Scientist: The target is ATP synthase subunit delta from Lacticaseibacillus: MALTNAIVAPRYGAALFELTAADGTTQEVQTELHALDQVFNENPGLMDALIGPELKLNVKQDIVGELTTGALPVVARLVQMAFNYGRIAALPAIVADFDERISADAGQITGTATTAVPLSAAQTERLAAAVAHRLGVAHAELNNVVDANVIGGVRVQAANYVIDGTVQHRIDQIRATLLTH

The starting design is a 92-residue minibinder: SSPEEKRLEKAIAKLAKIQDKYIKIFKKYEAKIAAVLKKIAEADGEDLEDLKAELAKIRAAYQAQKNKRWTVKSKLIANKWKLLQVKRRNAQ

Computed backbone of the complex, before any changes:
Amino acid sequence: MALTNAIVAPRYGAALFELTAADGTTQEVQTELHALDQVFNENPGLMDALIGPELKLNVKQDIVGELTTGALPVVARLVQMAFNYGRIAALPAIVADFDERISADAGQITGTATTAVPLSAAQTERLAAAVAHRLGVAHAELNNVVDANVIGGVRVQAANYVIDGTVQHRIDQIRATLLTH
Amino acid sequence: SSPEEKRLEKAIAKLAKIQDKYIKIFKKYEAKIAAVLKKIAEADGEDLEDLKAELAKIRAAYQAQKNKRWTVKSKLIANKWKLLQVKRRNAQ
């Protein structure tokens, strides 16, 4: 049964993201995959020739060898596997899926929640979710810092945003939610 | 062989030489990175922050060289692809 590029791409993209995140090579691999995309964009018909019956196998292997020579190991393995399984045409979709996962991961914010009294883990998680929603990011992770000098509840500092005591009205709903439980 | 085939073969040879030059450049950058990493392992305090900034600059410059080499790779593949097409046309 043949799989479409839309089904295959998430599997390869997820595996690629997990491997490169563990190795700390995500950005290097992303840059090289975009350069790979450019090779195919600059050579119309090359991808179809690699898939189709017109070229002998050894000619296809020579082209794939040129694509992979000197490339990052994970990129070389991806290209070789995609060729071996007849999935070269899925490479642009795989790169797009990988890009999407990088963008989604970068949407995480870390910050500090300064309060007059300690928050429980559950309170901290609920505050983080509310902050993520308010800032338009997928996820926030907050470290609770206790400071008796805090006026009026919660001060949140997240990435490039500083929400001091003067933004109490903006977080009144968040604090009210936490306090009613 | 035809004059078109000879021009493409000459271009391929020239691009292959340029690619070899990039391999030498890569080895130099790898050595620079290794040297800075050794200094980082031995450093502390303010020296550490300066060394981390130096490493970031070297890695950015290295990435720029990798990108330029991919341009050479693309041209090499394009010329090889074109040569295959010309040879098929001339064989008919």

How does it sit on the target?

Colleague: Every structure and binding outcome here is a computed prediction, not a measurement. The binder uses mainly helix 2. Its W70 rests against target E32, A35, L36 and V39, its I77 against V39, E66 and L67, and its W81 against G45, L46 and A49. Binder K80 and R88 form salt bridges with target E66 and E54 respectively. From helix 1, Q19 hydrogen-bonds to target E66.

Scientist: Would S74M, in helix 2, hurt how this binder sticks?

Colleague: Yes, it's predicted to hurt badly. The serine hydrogen-bonds to target E42, and with methionine no reliable pose emerges. A greasy side chain may suit this acidic spot poorly. The start remains the incumbent, the best design so far.

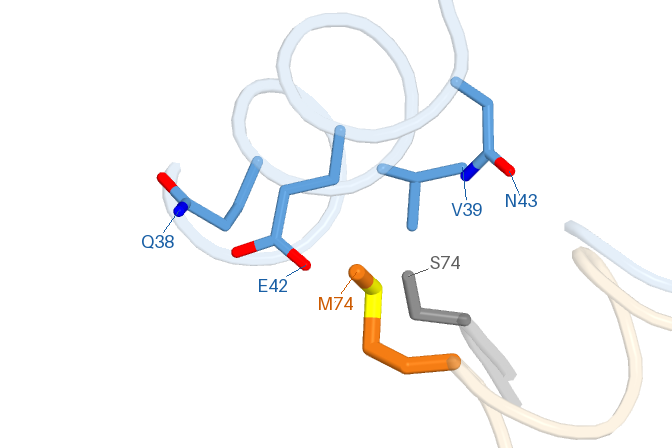
S74M beside target Q38, V39, E42 and N43, with the old side chain gray, the new one orange and target residues blue. Throughout, dashed lines are the polar contacts of just the one model drawn; a bond that most other predictions lack is treated as absent in the text.

Scientist: Compare A16K/A31K/L37Q with the incumbent: which binds more tightly?

Colleague: The variant is predicted to, so all three edits carry forward. These helix 1 positions make no steady target contact before or after. Elsewhere, binder R59 gains a salt bridge with target E28, but the contacts don't show why, and no single edit can take the credit.

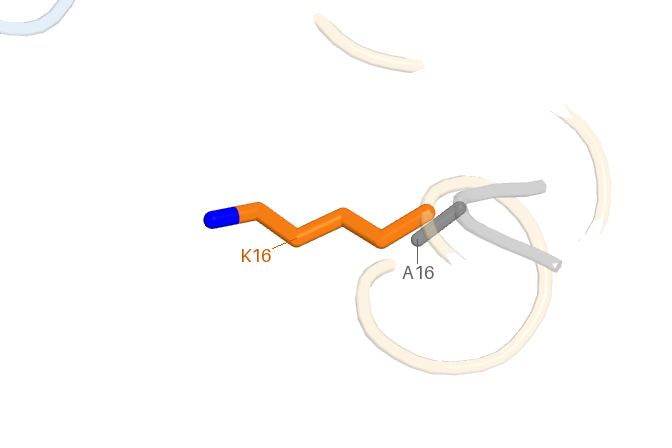
A16K, with no target residue close enough to draw.

Scientist: I'm deciding whether to order S74M on this new incumbent. Does it bind better or worse?

Colleague: Far worse in the prediction, so serine stays. Here methionine lies against target Q38, V39 and E42, but the hydrogen bond to E42 is gone, as is binder K73's bond to the backbone of target E66. The added packing apparently cannot make up for a nonpolar residue here.

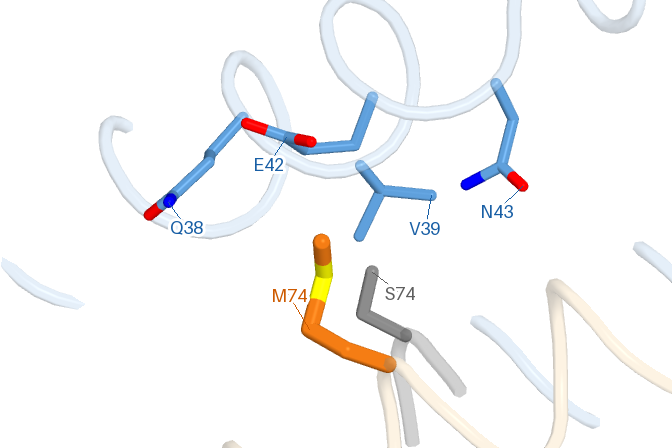
S74M with target Q38, V39, E42 and N43.

Scientist: Is Q63R harmful or helpful?

Colleague: Neither, as modelled. On helix 2, the glutamine grazes target T31, while arginine leans on target E28 without forming a salt bridge. Binder R69 gains a hydrogen bond to the backbone of target G70, but with no clear benefit overall, Q63 stays.

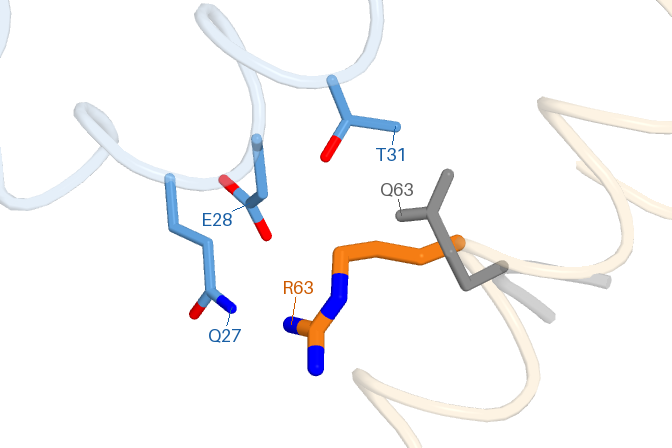
Q63R near target Q27, E28 and T31.

Scientist: Would R59A/S74A/I77R weaken the binder's hold?

Colleague: Yes, a large loss is predicted, with no dependable pose, and the edits are dropped. The alanines remove the groups that bond to target E28 and E42. Arginine puts a charge where isoleucine meets the hydrophobic V39 and L67 of the target. Any of these helix 2 changes could contribute.

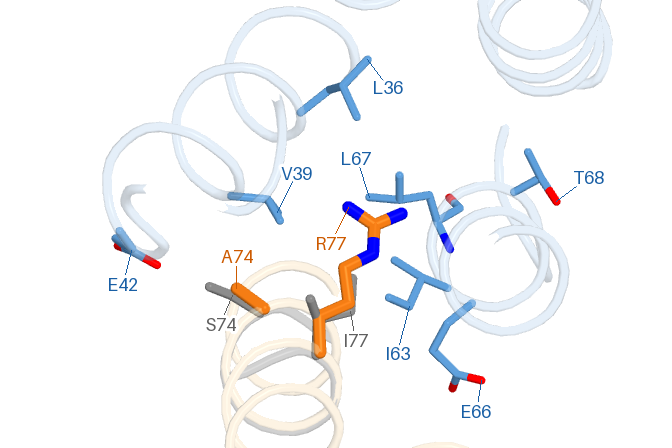
I77R and S74A laid onto the earlier design's pose, with target residues including V39, E42, E66 and L67.

Scientist: Which binds more tightly, L76D or the incumbent?

Colleague: Neither; the predictions look equivalent, and leucine stays. Both side chains reach from helix 2 to target E66, though aspartate brings a like charge close. Binder K80 loses its salt bridge to target D62, and K73 loses contacts with target E66 and L67. New contacts from binder Q63, K66 and W70 may compensate.

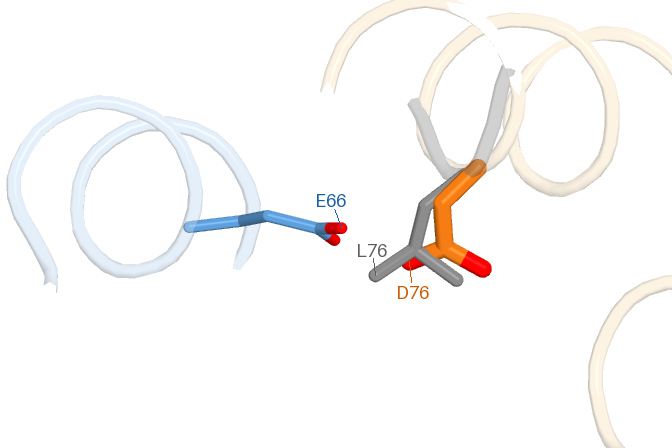
L76D beside target E66.

Scientist: If I order I77K/A78H/W81N, should I expect better or worse binding?

Colleague: Expect much worse; the variant has no trustworthy placement, and the incumbent stands. Binder A78 only brushes target N43, but I77 covers target V39 and L67, and W81 covers L46 and A49. Making those two polar plausibly spoils helix 2's hydrophobic face, though this step doesn't separate the edits.

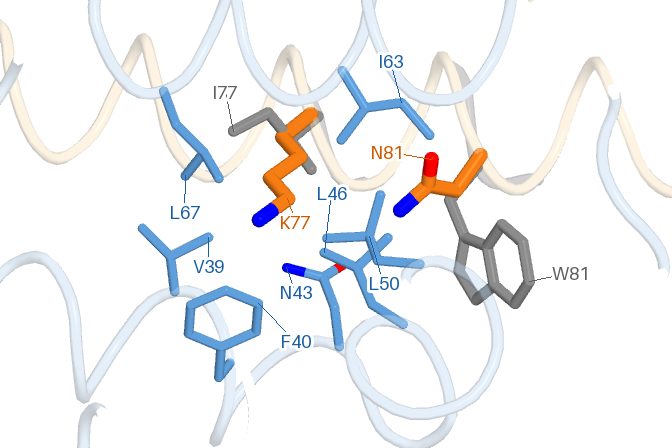
I77K and W81N laid onto the earlier design's pose, with target residues including V39, N43, L46 and L67.

Scientist: Is W70Y/I77K/W81F harmful or helpful?

Colleague: Very harmful, by prediction, with no convincing pose, so it is set aside. Binder positions 70 and 81 stay aromatic, with smaller rings to offer target A35 and L46, while position 77 becomes charged. The lysine is the chemical suspect, but it isn't isolated here.

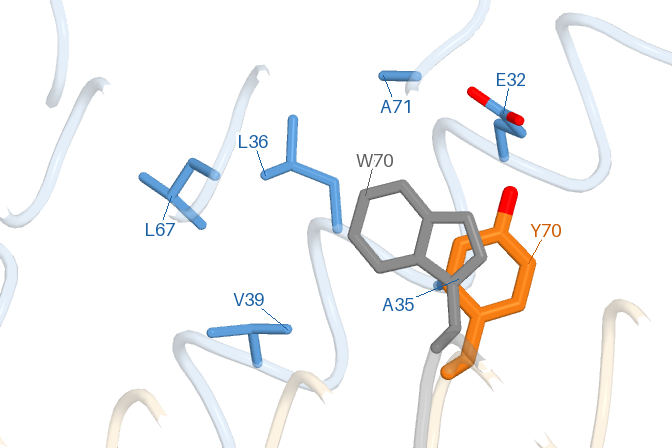
W70Y laid onto the earlier design's pose, with target E32, A35, L36, V39, L67 and A71.

Scientist: Would I77S alone hurt?

Colleague: Yes, it's predicted to hurt severely, again leaving the pose uncertain. Serine is small and polar, and probably cannot cover target V39 and L67 as isoleucine does. So a change here can do damage without adding charge, and I77 stays. Every variant that gives up this hydrophobic side chain fares far worse.

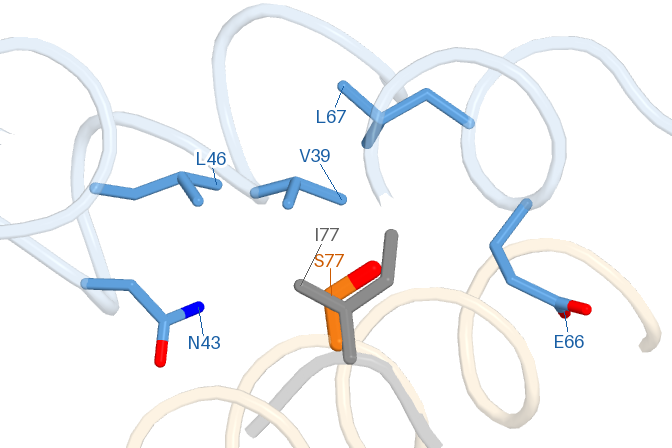
I77S among target V39, N43, L46, E66 and L67.

Scientist: Compare K66R with the incumbent: which holds the target more tightly?

Colleague: K66R, according to the prediction, and it becomes the incumbent. The helix 2 lysine hardly reaches target E28. Arginine forms a salt bridge with target E32, hydrogen-bonds to the backbone of G70 and rests on L72. The charge is unchanged, so its longer reach and broad guanidinium group probably matter. Binder R59 and R69 also gain hydrogen bonds to the target backbone, at G24 and G70 respectively.

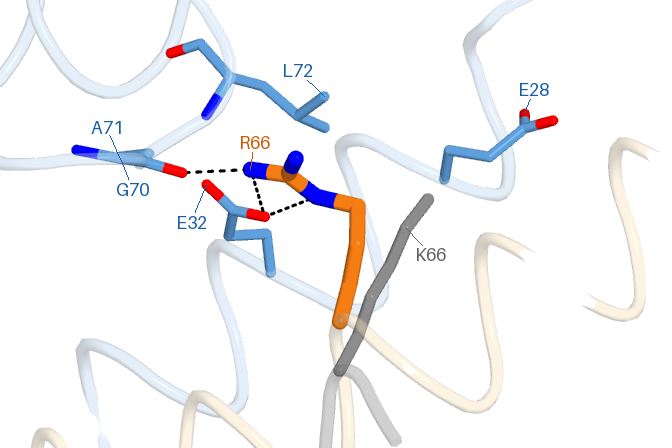
K66R with target E28, E32, G70, A71 and L72.

Scientist: I'm considering ordering A78V. Better or worse?

Colleague: Worse; predicted binding drops, so alanine stays. Either residue only skims target N43 from helix 2. Binder I23 gains contact with target G70, while K73 loses a hydrogen bond to the backbone of target L67. These shifts don't clearly explain the drop.

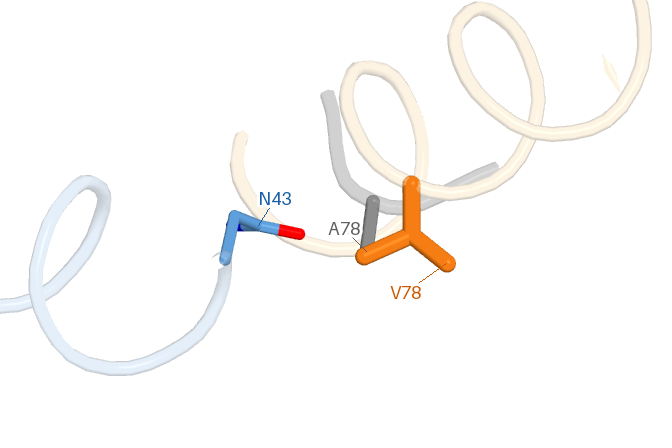
A78V beside target N43.

Scientist: Does L76Y help or harm?

Colleague: Neither, going by the prediction. Tyrosine keeps the packing against target E66 and adds a hydrogen bond to it, but binder Q19 and K73 lose theirs to that residue. It looks like an exchange of partners, and L76 is retained.

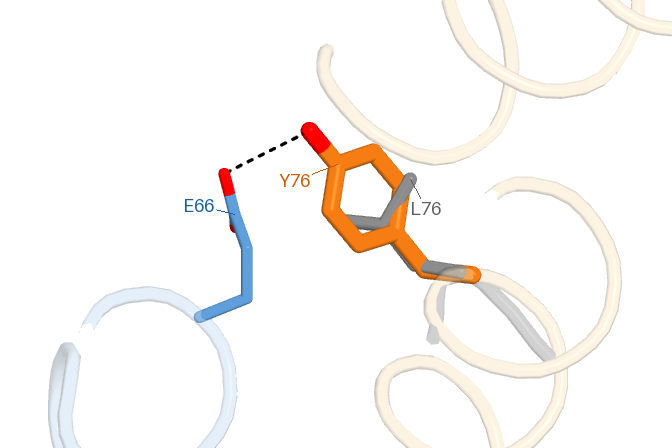
L76Y beside target E66, with the old binder laid onto the new pose.

Scientist: Would R69Y hurt how the binder sticks?

Colleague: No, it's actually predicted to help, and it carries forward. On helix 2, tyrosine still lies against target G70 and bonds to the backbone of T69, though the bond to G70 goes. Helix 1 engages more: K16 forms a salt bridge with target E66, Q19 meets target T69, and I23 meets target G70. That may outweigh the contacts binder Q63 and K73 lose with target E28 and L67.

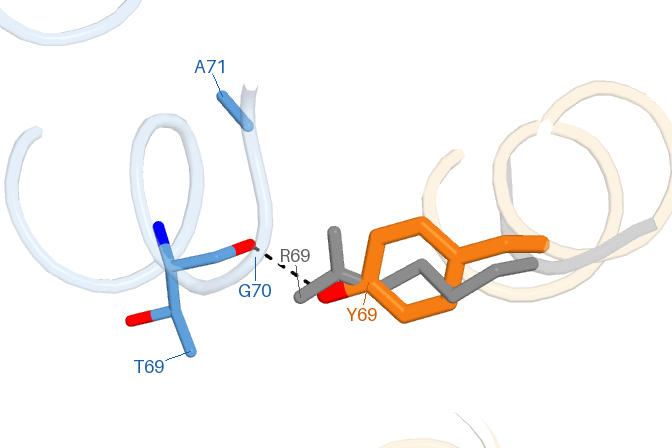
R69Y against target T69, G70 and A71.

Scientist: Between W70L and the incumbent, which binds more tightly?

Colleague: Neither; they are computed to be about equal, so tryptophan stays. It hydrogen-bonds to target E32 and spreads across A35, L36, V39 and A71, whereas leucine touches only A35. Binder K73 shifts contacts from target E66 toward L67. The large ring seems less essential than its footprint suggests.

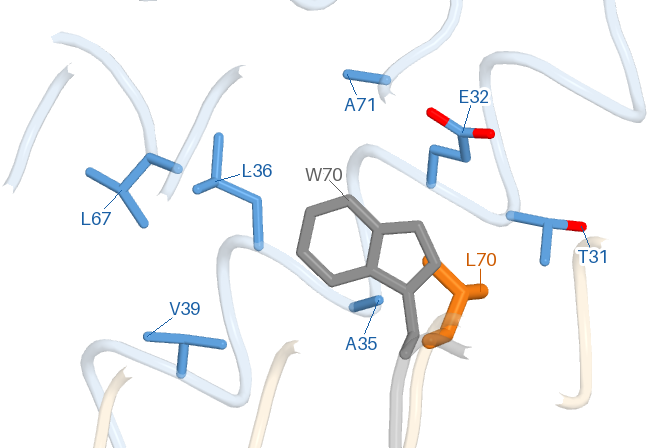
W70L with target residues including E32, A35, L36, V39 and A71.

Scientist: Suppose I order S74K. Does binding improve or drop?

Colleague: Neither, it's expected to be about the same, and S74 stays. Lysine gives up the hydrogen bond to target E42 and instead bonds to and lies along target Q38. So neither length nor losing that bond alone explains methionine's result. A polar side chain that finds a partner may be what counts.

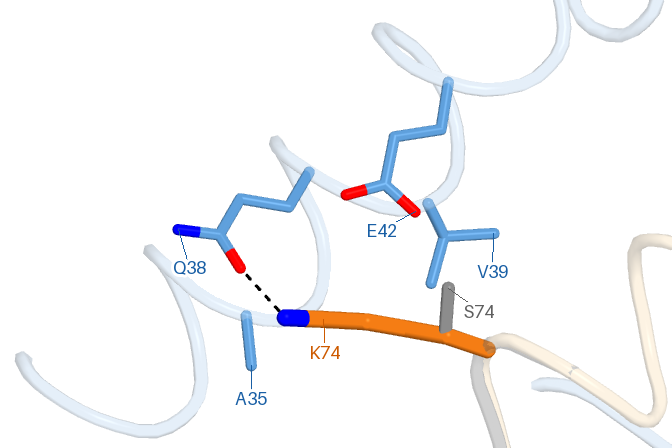
S74K near target A35, Q38, V39 and E42, with the old binder laid onto the new pose.

Scientist: Is Q19R harmful or helpful?

Colleague: Neither, as predicted, so glutamine stays. Arginine turns this helix 1 hydrogen bond with target E66 into a salt bridge and still touches T69. But binder K16 and K73 lose their own bridges to E66, suggesting that the positive groups compete for one carboxylate.

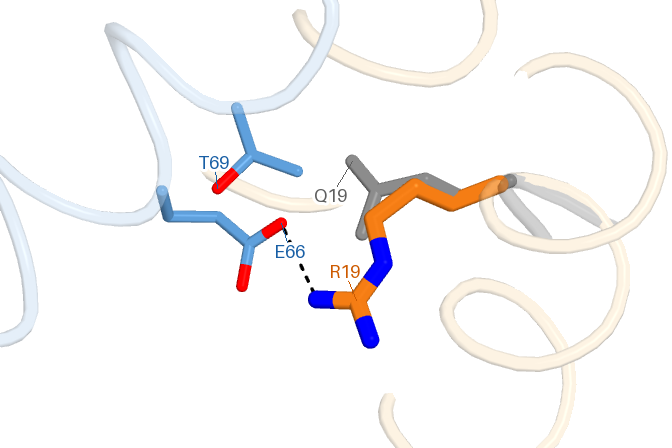
Q19R near target E66 and T69, with the old binder laid onto the new pose.

Scientist: Would R66F hurt binding?

Colleague: Yes, it's predicted to hurt a great deal, and arginine stays. Phenylalanine rests against target E32 but cannot form the salt bridge, and the contacts with target G70 and L72 disappear. Binder K73 also loses its bridge to target E66. Taken with lysine's result, this suggests the site rewards both charge and arginine's shape.

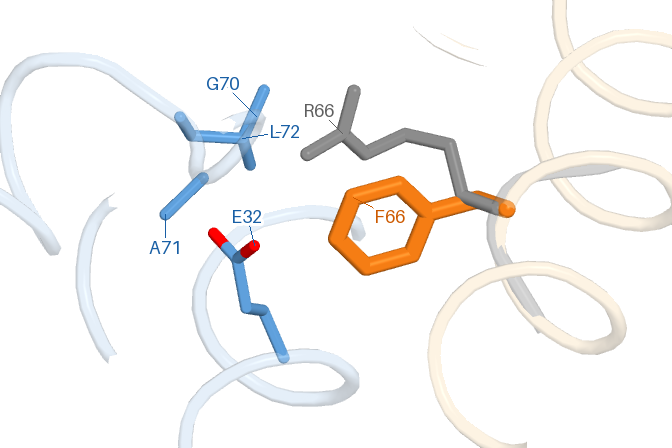
R66F with target E32, G70, A71 and L72.

Scientist: Compare W70F/S74N/W81Y with the incumbent: which is tighter?

Colleague: Neither; modelled binding looks equivalent, and the incumbent is kept. Phenylalanine still covers target E32 and A35, and asparagine preserves the hydrogen bond to target E42. Tyrosine sits on target G45 and L46 and bonds to the G45 backbone. The rings cover less, but each position keeps its chemical character, which may be enough.

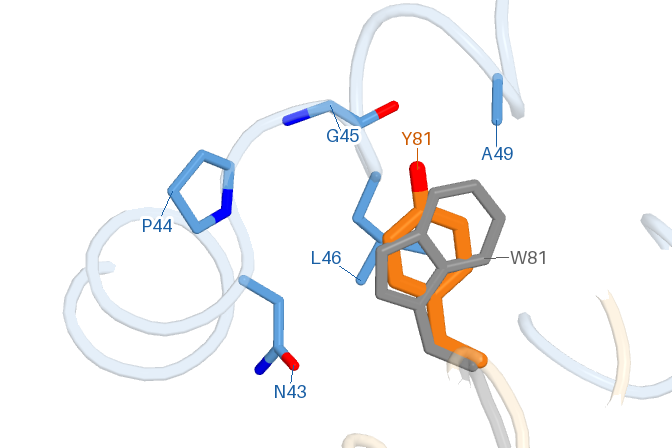
W81Y beside target N43, P44, G45, L46 and A49.

Scientist: Which design is best overall?

Colleague: The one carrying A16K/A31K/L37Q/K66R/R69Y. It is predicted to bind far better than the start, with a confidently modelled interface.

Its sequence is: SSPEEKRLEKAIAKLKKIQDKYIKIFKKYEKKIAAVQKKIAEADGEDLEDLKAELAKIRAAYQAQRNKYWTVKSKLIANKWKLLQVKRRNAQ

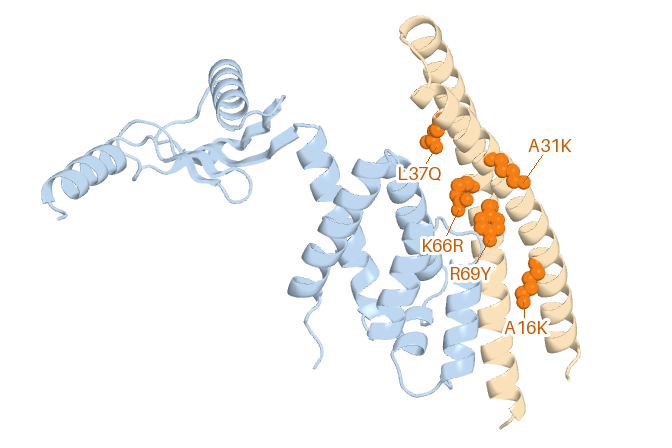
The whole final complex, with the target pale blue, the binder pale orange and side chains that differ from the start as orange spheres.

Scientist: What does this target want from a binder?

Colleague: The predictions favor a helix with a hydrophobic center flanked by polar and positive groups. The clearest preferences are isoleucine at binder position 77, over target V39 and L67, and arginine at 66, linking target E32 to the G70 loop. Tyrosine at 69 is favored beside that loop, with helix 1 supporting it. Binder R59, K73, K80 and R88 pair with the target's acidic residues, though no edit tests them singly.

Binder positions 70 and 81 supply packing with some latitude: leucine serves at 70, as do phenylalanine at 70 and tyrosine at 81 when combined with asparagine at 74. Position 74 appears to want a polar side chain, while 76 is tolerant. The predictions argue against a polar or charged residue at 77, methionine at 74, phenylalanine at 66 and valine at 78, and show no gain from offering target E66 a new bond through position 19 or 76.